Side-chain replacements in a minibinder against a DUF2141 domain-containing protein

This site on a DUF2141 domain-containing protein from Flavobacteriaceae poses a problem of mixed chemistry. It consists almost entirely of loops, where lysines and arginines lie among acidic residues, prolines and leucines, so a binder must accommodate charged and nonpolar surface side by side. All structures and effects on binding described here come from computation, not experiment.

The target sequence is: MKALLYILLSCWVFIPHNNTTLKGHTLTVSIENLKNSNGKIIITLYNSKGSLPDEKFKRYYKMKNTEIENRNAKVVFNNLLEGSYAVTVLHDENNNGKIDKKFMLPLPKEGVGFSNYIDFGLSNRPNFKDASFNLNSDKTITVKVIYK

The starting binder, a helical protein of 75 residues, is: SNAEENEAILQAYLQAMENAQTEEELVDADMDGLLAIFFRSKAGLIASDEEADEMNKRLGERLVKVYEEKFKGQQ

Modelled complex:
Amino acid sequence: MKALLYILLSCWVFIPHNNTTLKGHTLTVSIENLKNSNGKIIITLYNSKGSLPDEKFKRYYKMKNTEIENRNAKVVFNNLLEGSYAVTVLHDENNNGKIDKKFMLPLPKEGVGFSNYIDFGLSNRPNFKDASFNLNSDKTITVKVIYK
Amino acid sequence: SNAEENEAILQAYLQAMENAQTEEELVDADMDGLLAIFFRSKAGLIASDEEADEMNKRLGERLVKVYEEKFKGQQ
């Protein structure tokens, strides 16, 4: 009896609300300008003002890795609430798995990209406000990887 | 006040950037400063997003200044 009661309470707590403001949206991230297919792509999703740059990976919302095929890569984030998001892309060419690479360093060692940026540097370092986009429906964005 | 504390914290990171002996130390001071501002903002200790953005901008400008003065063109 006690186990059945907990199951019923758990089910009641997990009943999804059919509220359109709480509907999950799909964000598809297409990565372009990859110079080779070595290693993997690390994609990091941000949803907080002031969260970029985040070279120590302390302020992200979600992170995914994906394989590279024929110099192409794509990642999907499901069930995202409406809001403002930004995406970073790191081409981890040597598969060392370390997340201590610098995004805004004058000389990053590997390819890096930010949503809404076609170039960046010391004088134009990425920030969340300028990198962000609104997600209010399913969306596909393209992020250009930049090699310095 | 919170404003006085925010300024003192920012000045400590700006000074750490001025004292950096390597590019890594410079970047680490910048990143730590950005992190400190972020958590103070989340805790409601920075009065507005505009103030937080201005503090982040001051770190970025100091990064450029110190890099160009001390590290640009080193072998």
């Amino acid at each position: 009896m006690k186990a059945l009661l907990y199951i019923l309470l758990s089910c009641w707590v997990f009943i999804p609300h059919n509220n359109t403001t709480l509907k999950g949206h799909t964000l598809t991230v297409s990565i372009e300008n990859l110079k080779n297919s070595n290693g993997k792509i690390i994609i990091t999703l941000y949803n907080s003002k002031g969260s970029l740059p985040d070279e120590k990976f302390k302020r992200y919302y979600k992170m995914k890795n994906t394989e590279i095929e024929n110099r192409n890569a794509k990642v999907v984030f499901n069930n995202l609430l409406e809001g403002s998001y930004a995406v970073t892309v790191l081409h981890d060419e040597n598969n060392n798995g370390k997340i201590d690479k610098k995004f805004m360093l004058p000389l990053p060692k590997e390819g890096v990209g930010f949503s809404n940026y076609i170039d960046f540097g010391l004088s134009n370092r990425p920030n969340f406000k300028d990198a962000s986009f609104n997600l209010n429906s399913d969306k596909t964005i393209t992020v250009k990887v930049i090699y310095k | 006040s919170n404003a006085e504390e925010n300024e003192a914290i920012l000045q400590a990171y700006l000074q750490a950037m001025e004292n950096a002996q390597t590019e890594e130390e410079l970047v680490d001071a910048d990143m730590d400063g950005l992190l400190a501002i972020f958590f103070r903002s989340k805790a409601g200790l920075i009065a507005s997003d505009e103030e937080a953005d201005e503090m982040n901008k001051r770190l970025g400008e100091r990064l450029v200044k110190v890099y160009e003065e001390k590290f640009k063109g080193q072998q």

The binder meets the site with its second and third helices. Each step makes replacements in the template, the best design up to that point, and is compared with it. Residues belong to the binder unless assigned to the target.

The first step is F38→S + N56→E + L63→V. On helix 2, F38 lies against target S48, G50, S51 and R59; on helix 3, N56 makes a backbone hydrogen bond with target R125, and L63 touches target L122. The variant is predicted to bind far worse and has no reliable docked position. Shrinking two nonpolar side chains may contribute, but the three effects cannot be separated.

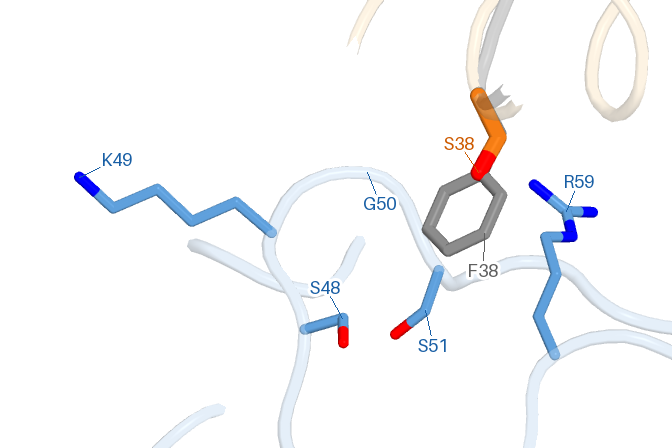
F38→S overlaid on the earlier pose near target S48, G50, S51 and R59, with the old side chain gray, the new one orange and target residues blue. Only one of the repeated predictions is pictured each time, with dashes for its possible hydrogen bonds; only those that persist from model to model count as bonds in the text.

In F38→G + D49→W, the same phenylalanine changes along with the helix 3 aspartate that forms a salt bridge with target K49. Predicted binding is much weaker, and the model cannot place the binder with confidence. Glycine offers no side chain to pack and tryptophan no charge to pair, so either could be responsible.

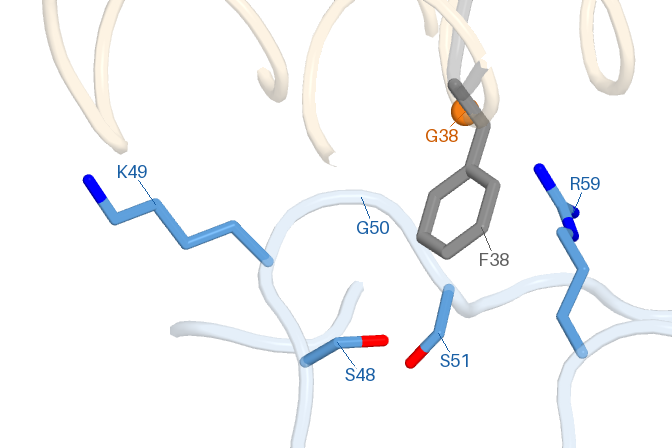
F38→G beside target S48, K49, G50, S51 and R59.

L34→F replaces a helix 2 leucine that rests on target P53 and R125. The modelled interface deteriorates sharply, leaving no trustworthy pose. Both side chains are hydrophobic, which suggests that the shape or bulk of the ring is the difficulty.

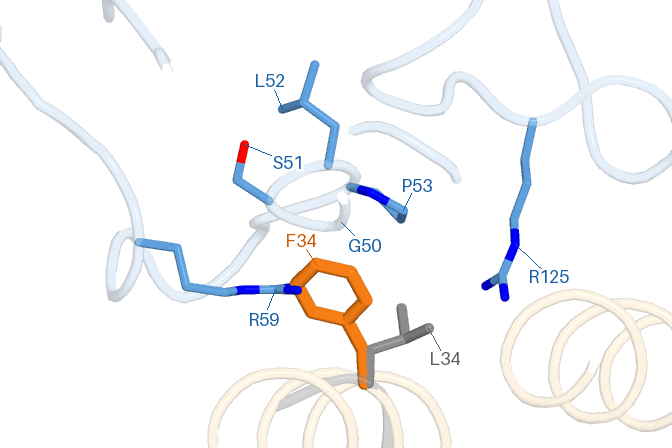
L34→F overlaid on the earlier pose near target P53, R59 and R125.

Next comes D30→N + F38→Y + L59→Q. D30, on helix 2, pairs with target R125, which L59 on helix 3 only grazes; F38 covers the target loop around G50. The combination is predicted to destabilize the complex greatly, and its geometry is uncertain. It removes a charge and adds polarity at two nonpolar positions, with no way to apportion the loss.

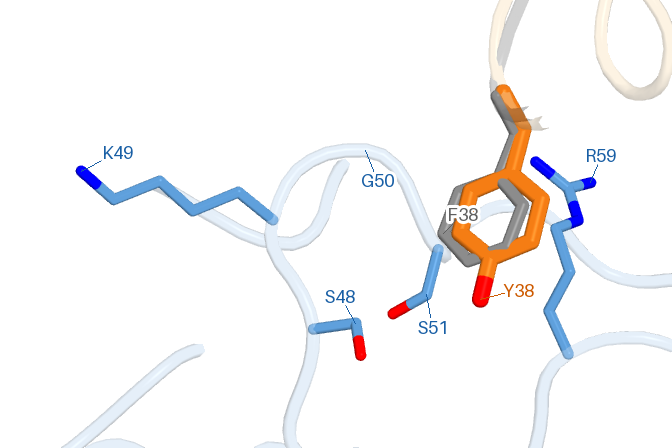
F38→Y overlaid on the earlier pose near target S48, G50, S51 and R59.

A52→L enlarges a helix 3 alanine that has no persistent contact with the target. The variant is predicted to bind far better and becomes the template. L52 lies against target K49. Lysine has a long hydrocarbon stem beneath its charge, and leucine probably covers a part that alanine cannot reach.

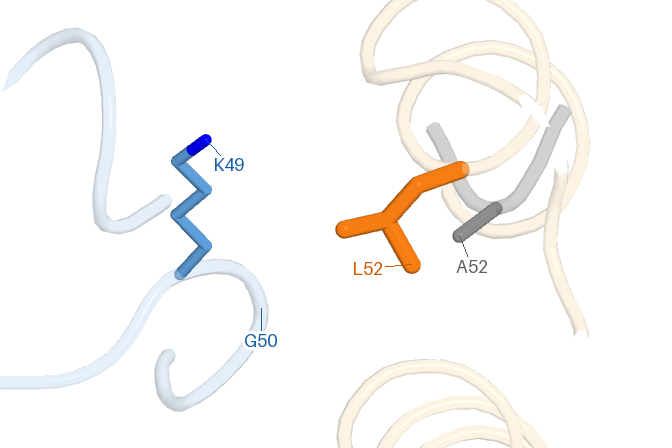
A52→L beside target K49 and G50.

M31→D acts on a helix 2 methionine lying against target E55 and K56. Predicted binding is stronger, and the replacement is kept. D31 still touches both residues, while adding a hydrogen bond to the backbone of target E55 and a salt bridge with target R59. These polar interactions appear to outweigh the like charge of nearby target D54, although neighboring contacts also shift.

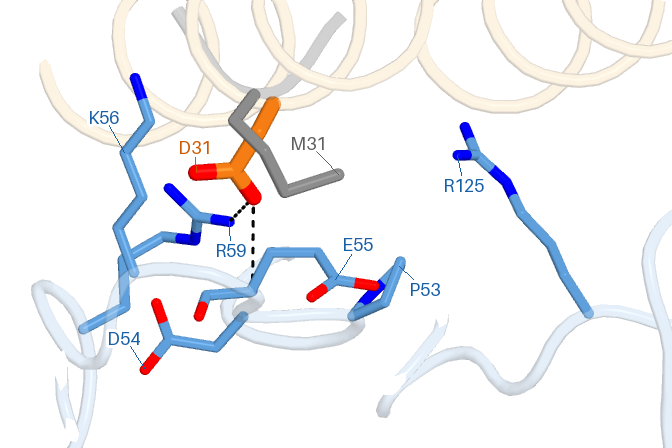
M31→D among target D54, E55, K56 and R59.

A12→E + F39→K changes positions on helices 1 and 2, neither in steady contact with the target. The modelled interface improves, and both are carried forward. The new residues make no steady contact either. Elsewhere, D31 gains a hydrogen bond to the backbone of target K56, and D28 trades target K102 for K101. Any effect is presumably indirect, and the contacts do not explain it.

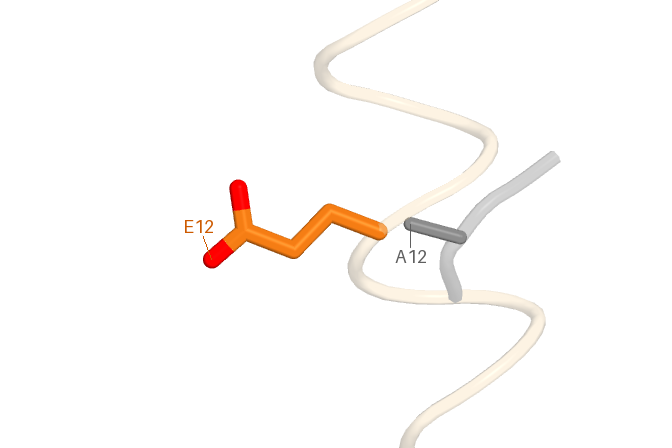
A12→E, with no target residue close enough to be drawn.

G60→A + Y67→W lies on helix 3, where G60 brushes target R125 and Y67 rests on target L105 and L122. Predicted binding is essentially unchanged, so the template stays. A60 remains at the margin of the arginine, and W67 keeps only target L122. The larger ring seems tolerated without offering an evident advantage.

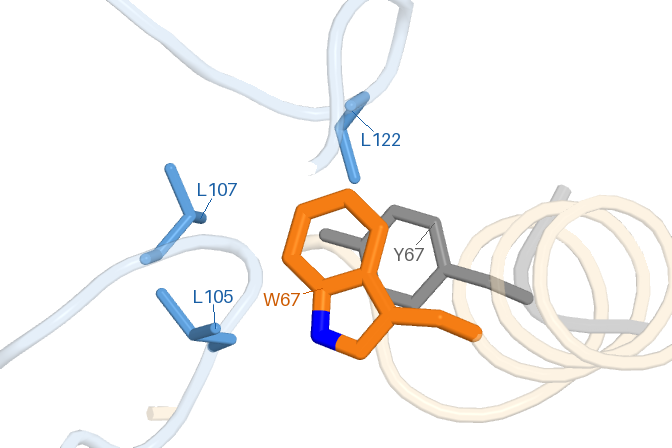
Y67→W near target L105, L107 and L122.

D30→H alters the aspartate paired with target R125. The variant is predicted to bind about as well and is not adopted. H30 loses the salt bridge and only skims target P53, while V64 comes against target R125. The ion pair thus appears dispensable, perhaps because it is exposed to water or because the new packing compensates.

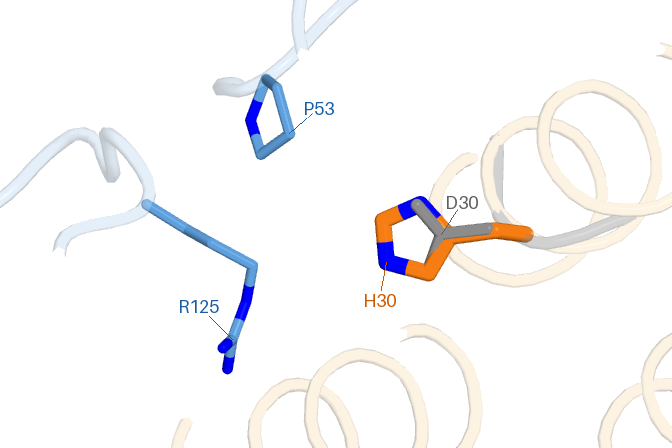
D30→H near target P53 and R125.

The step D31→I + L34→I involves the aspartate that bonds to target E55, K56 and R59 and the leucine on target P53. Predicted binding is far weaker, with no dependable pose. Isoleucine cannot reproduce the polar bonds of aspartate, and it branches closer to the backbone than leucine does; either difference may matter.

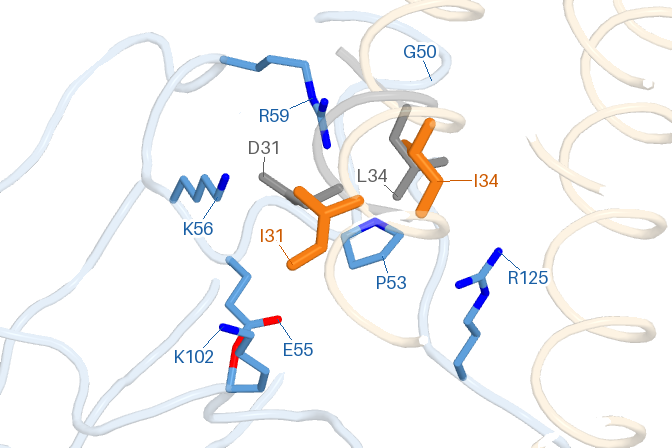
D31→I + L34→I near target P53, E55, K56 and R59.

F38→L changes only the ring that spans target S48, G50, S51 and R59. It is predicted to destabilize the complex and is set aside. L38 keeps the other contacts but no longer reaches target S48. A broad, flat ring probably covers this loop of small residues more fully, which is consistent with the earlier combinations containing serine or glycine.

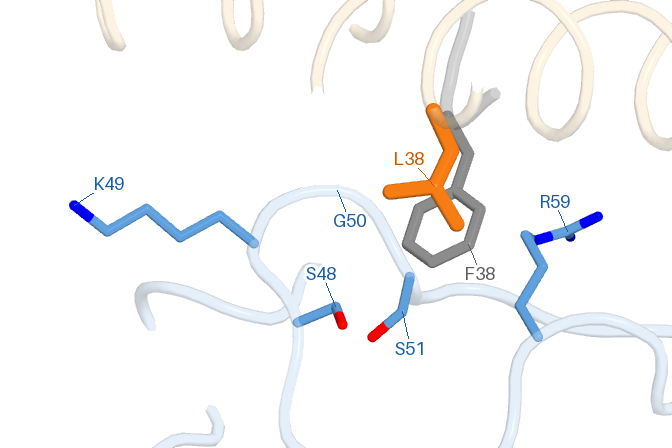
F38→L against target S48, G50, S51 and R59.

E23→R + Y67→E reverses a helix 2 charge that has no steady target partner and replaces the tyrosine on target L105 and L122. The modelled interface deteriorates severely. R23 reaches target P106, but E67 hardly meets target L122, and several helix 2 contacts disappear. A carboxylate is a poor partner for leucines, and arginine adds positive charge near a basic site, so both are plausible causes.

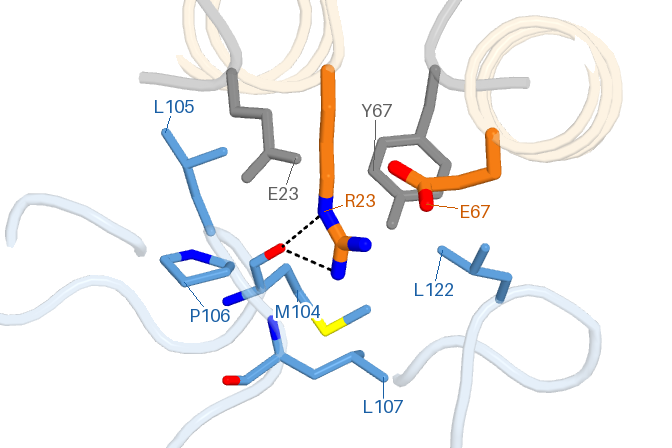
E23→R + Y67→E near target L105, P106 and L122.

G60→A + L63→H + E68→K is confined to helix 3. G60 is at the edge of target R125, L63 touches target L122, and E68 has no lasting contact. The variant is predicted to bind better and becomes the template. A60 now packs against target R125, H63 meets target P106, and K68 grazes target L122, while D53 gains a salt bridge with target K129. The helix may sit more favorably as a whole. No single replacement can be credited, and G60→A brought no gain when paired with Y67→W.

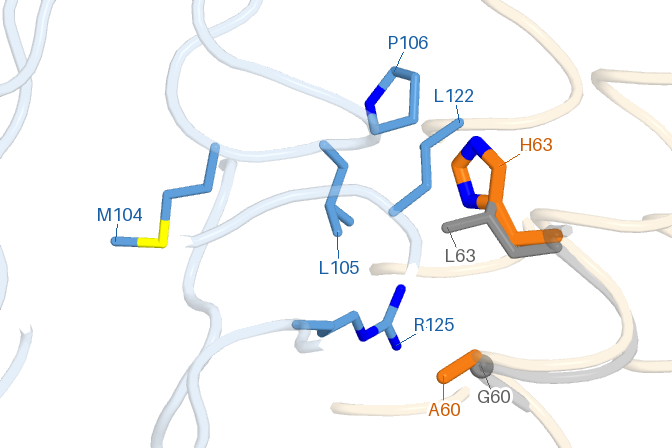
L63→H + G60→A near target P106, L122 and R125.

L34→N puts an amide in place of the leucine on target P53. The variant is predicted to bind much worse, and no convincing pose emerges. Asparagine is close to leucine in shape but polar. Together with the phenylalanine result, this suggests a position that needs both nonpolar character and a particular size.

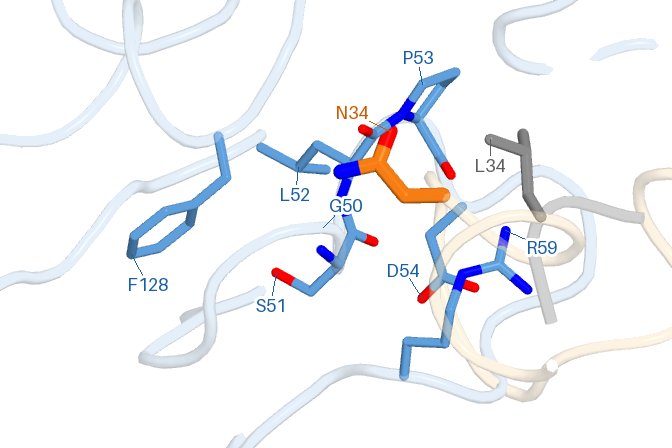
L34→N overlaid on the earlier pose near target S51, P53 and R59.

V27→Y replaces a helix 2 valine that sits against target E55 and L105. Predicted binding falls steeply. Y27 keeps those contacts, reaches target M104 and hydrogen-bonds to target E55, but D28 and D31 lose interactions with target K56. The bulky ring may displace its neighbors, costing more than its own contacts supply.

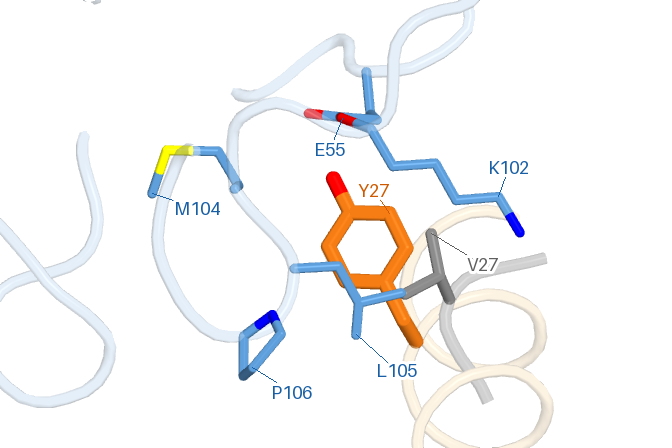
V27→Y near target E55, M104 and L105.

In D32→W + F38→T + A60→Q, the original residues provide a helix 2 salt bridge to target K56, the ring over the target G50 loop, and packing on target R125. The complex is predicted to be strongly destabilized, and its arrangement is unresolved. Loss of the ring fits the other results at position 38, though the accompanying replacements may contribute as much.

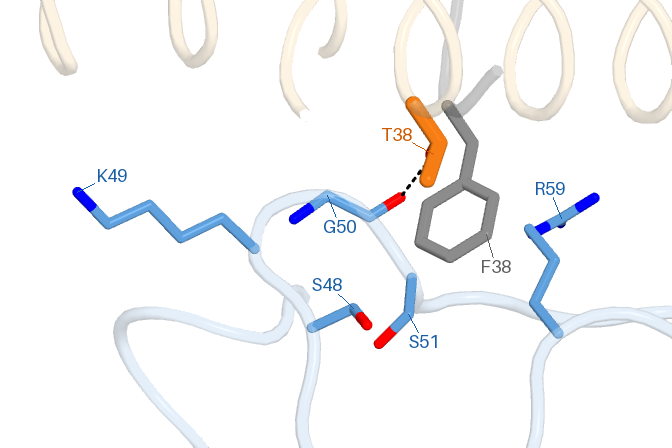
F38→T beside target S48, G50, S51 and R59.

D53→Y changes the helix 3 aspartate that pairs with target K129. Predicted binding holds about level, and the template is retained. Y53 packs against the same lysine, so surface contact apparently substitutes for charge pairing here.

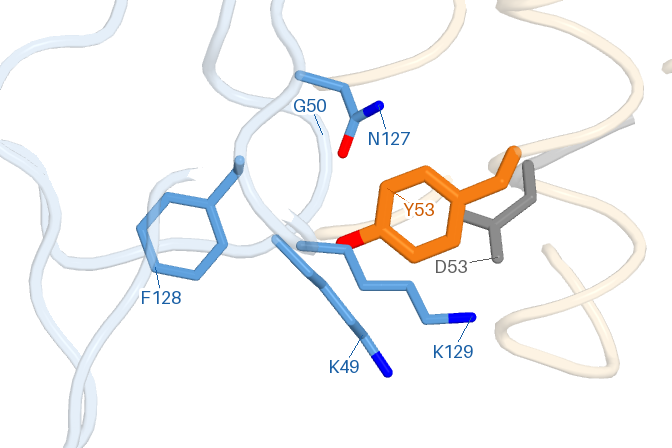
D53→Y near target N127, F128 and K129.

L34→Y + L59→M + A60→L concerns the leucine on target P53 and two helix 3 residues at target R125, which L59 touches lightly and A60 more closely. The modelled interface deteriorates greatly. Y34 contacts target L52, P53 and R125 and hydrogen-bonds to the arginine, while M59 and L60 keep their predecessors' contacts. These contacts do not explain the loss, although crowding would agree with the result for phenylalanine at position 34.

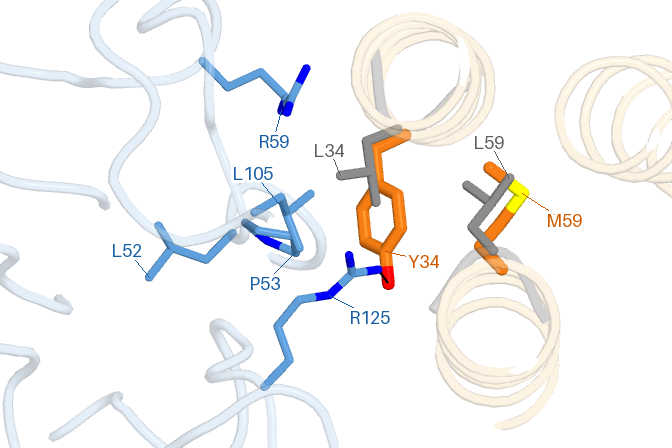
L34→Y + L59→M near target L52, P53 and R125.

V27→I adds one carbon to the valine against target E55 and L105. There is no appreciable change in predicted binding, and valine stays. I27 keeps both partners and extends to target P106. The position seems to have room for a slightly longer aliphatic group, though not for tyrosine.

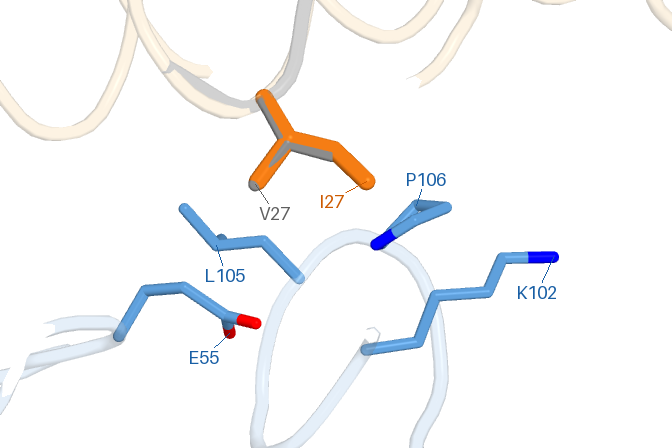
V27→I near target E55, L105 and P106.

The best design overall carries A12→E + M31→D + F39→K + A52→L + G60→A + L63→H + E68→K. It is predicted to bind far better than the starting binder, and its interface is modelled with confidence.

Its sequence is: SNAEENEAILQEYLQAMENAQTEEELVDADDDGLLAIFKRSKAGLIASDEELDEMNKRLAERHVKVYKEKFKGQQ

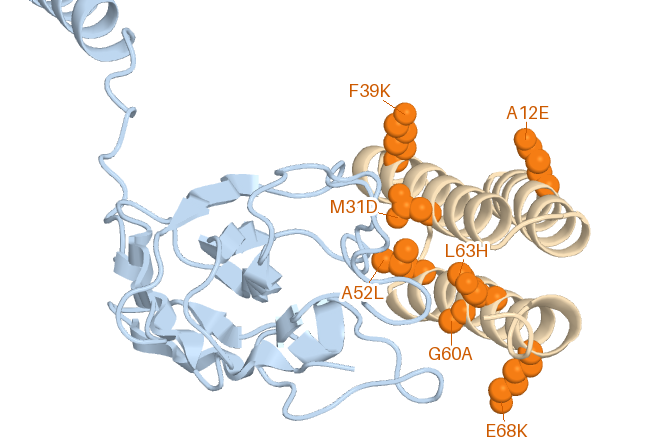
The whole final complex, with the target pale blue, the binder pale orange and side chains that differ from the start as orange spheres.

The predictions favor a binder that fits nonpolar side chains closely to the target's loops. On helix 2, this means leucine at 34 against target P53, phenylalanine at 38 over target S48, G50 and S51, and valine or isoleucine at 27 beside target L105. Between them, aspartate at 31 suits the target's E55–K56 backbone and R59, with D28 and D32 pairing with target K56. On helix 3, leucine at 52 against target K49 gives the largest predicted gain. An aromatic residue at 67 beside target L122, and A60 with H63 near target R125 and P106, are also favored, though only on evidence from combined replacements.

The predictions disfavor an aromatic or polar residue at 34, a smaller side chain at 38 and a bulky ring at 27. Acid at 67 and tyrosine at 38 are suspect but are never tested alone. The salt bridges at 30 and 53 can each be exchanged with little predicted effect, so even at this highly charged site, the models favor good fit over simply adding contacts or ion pairs.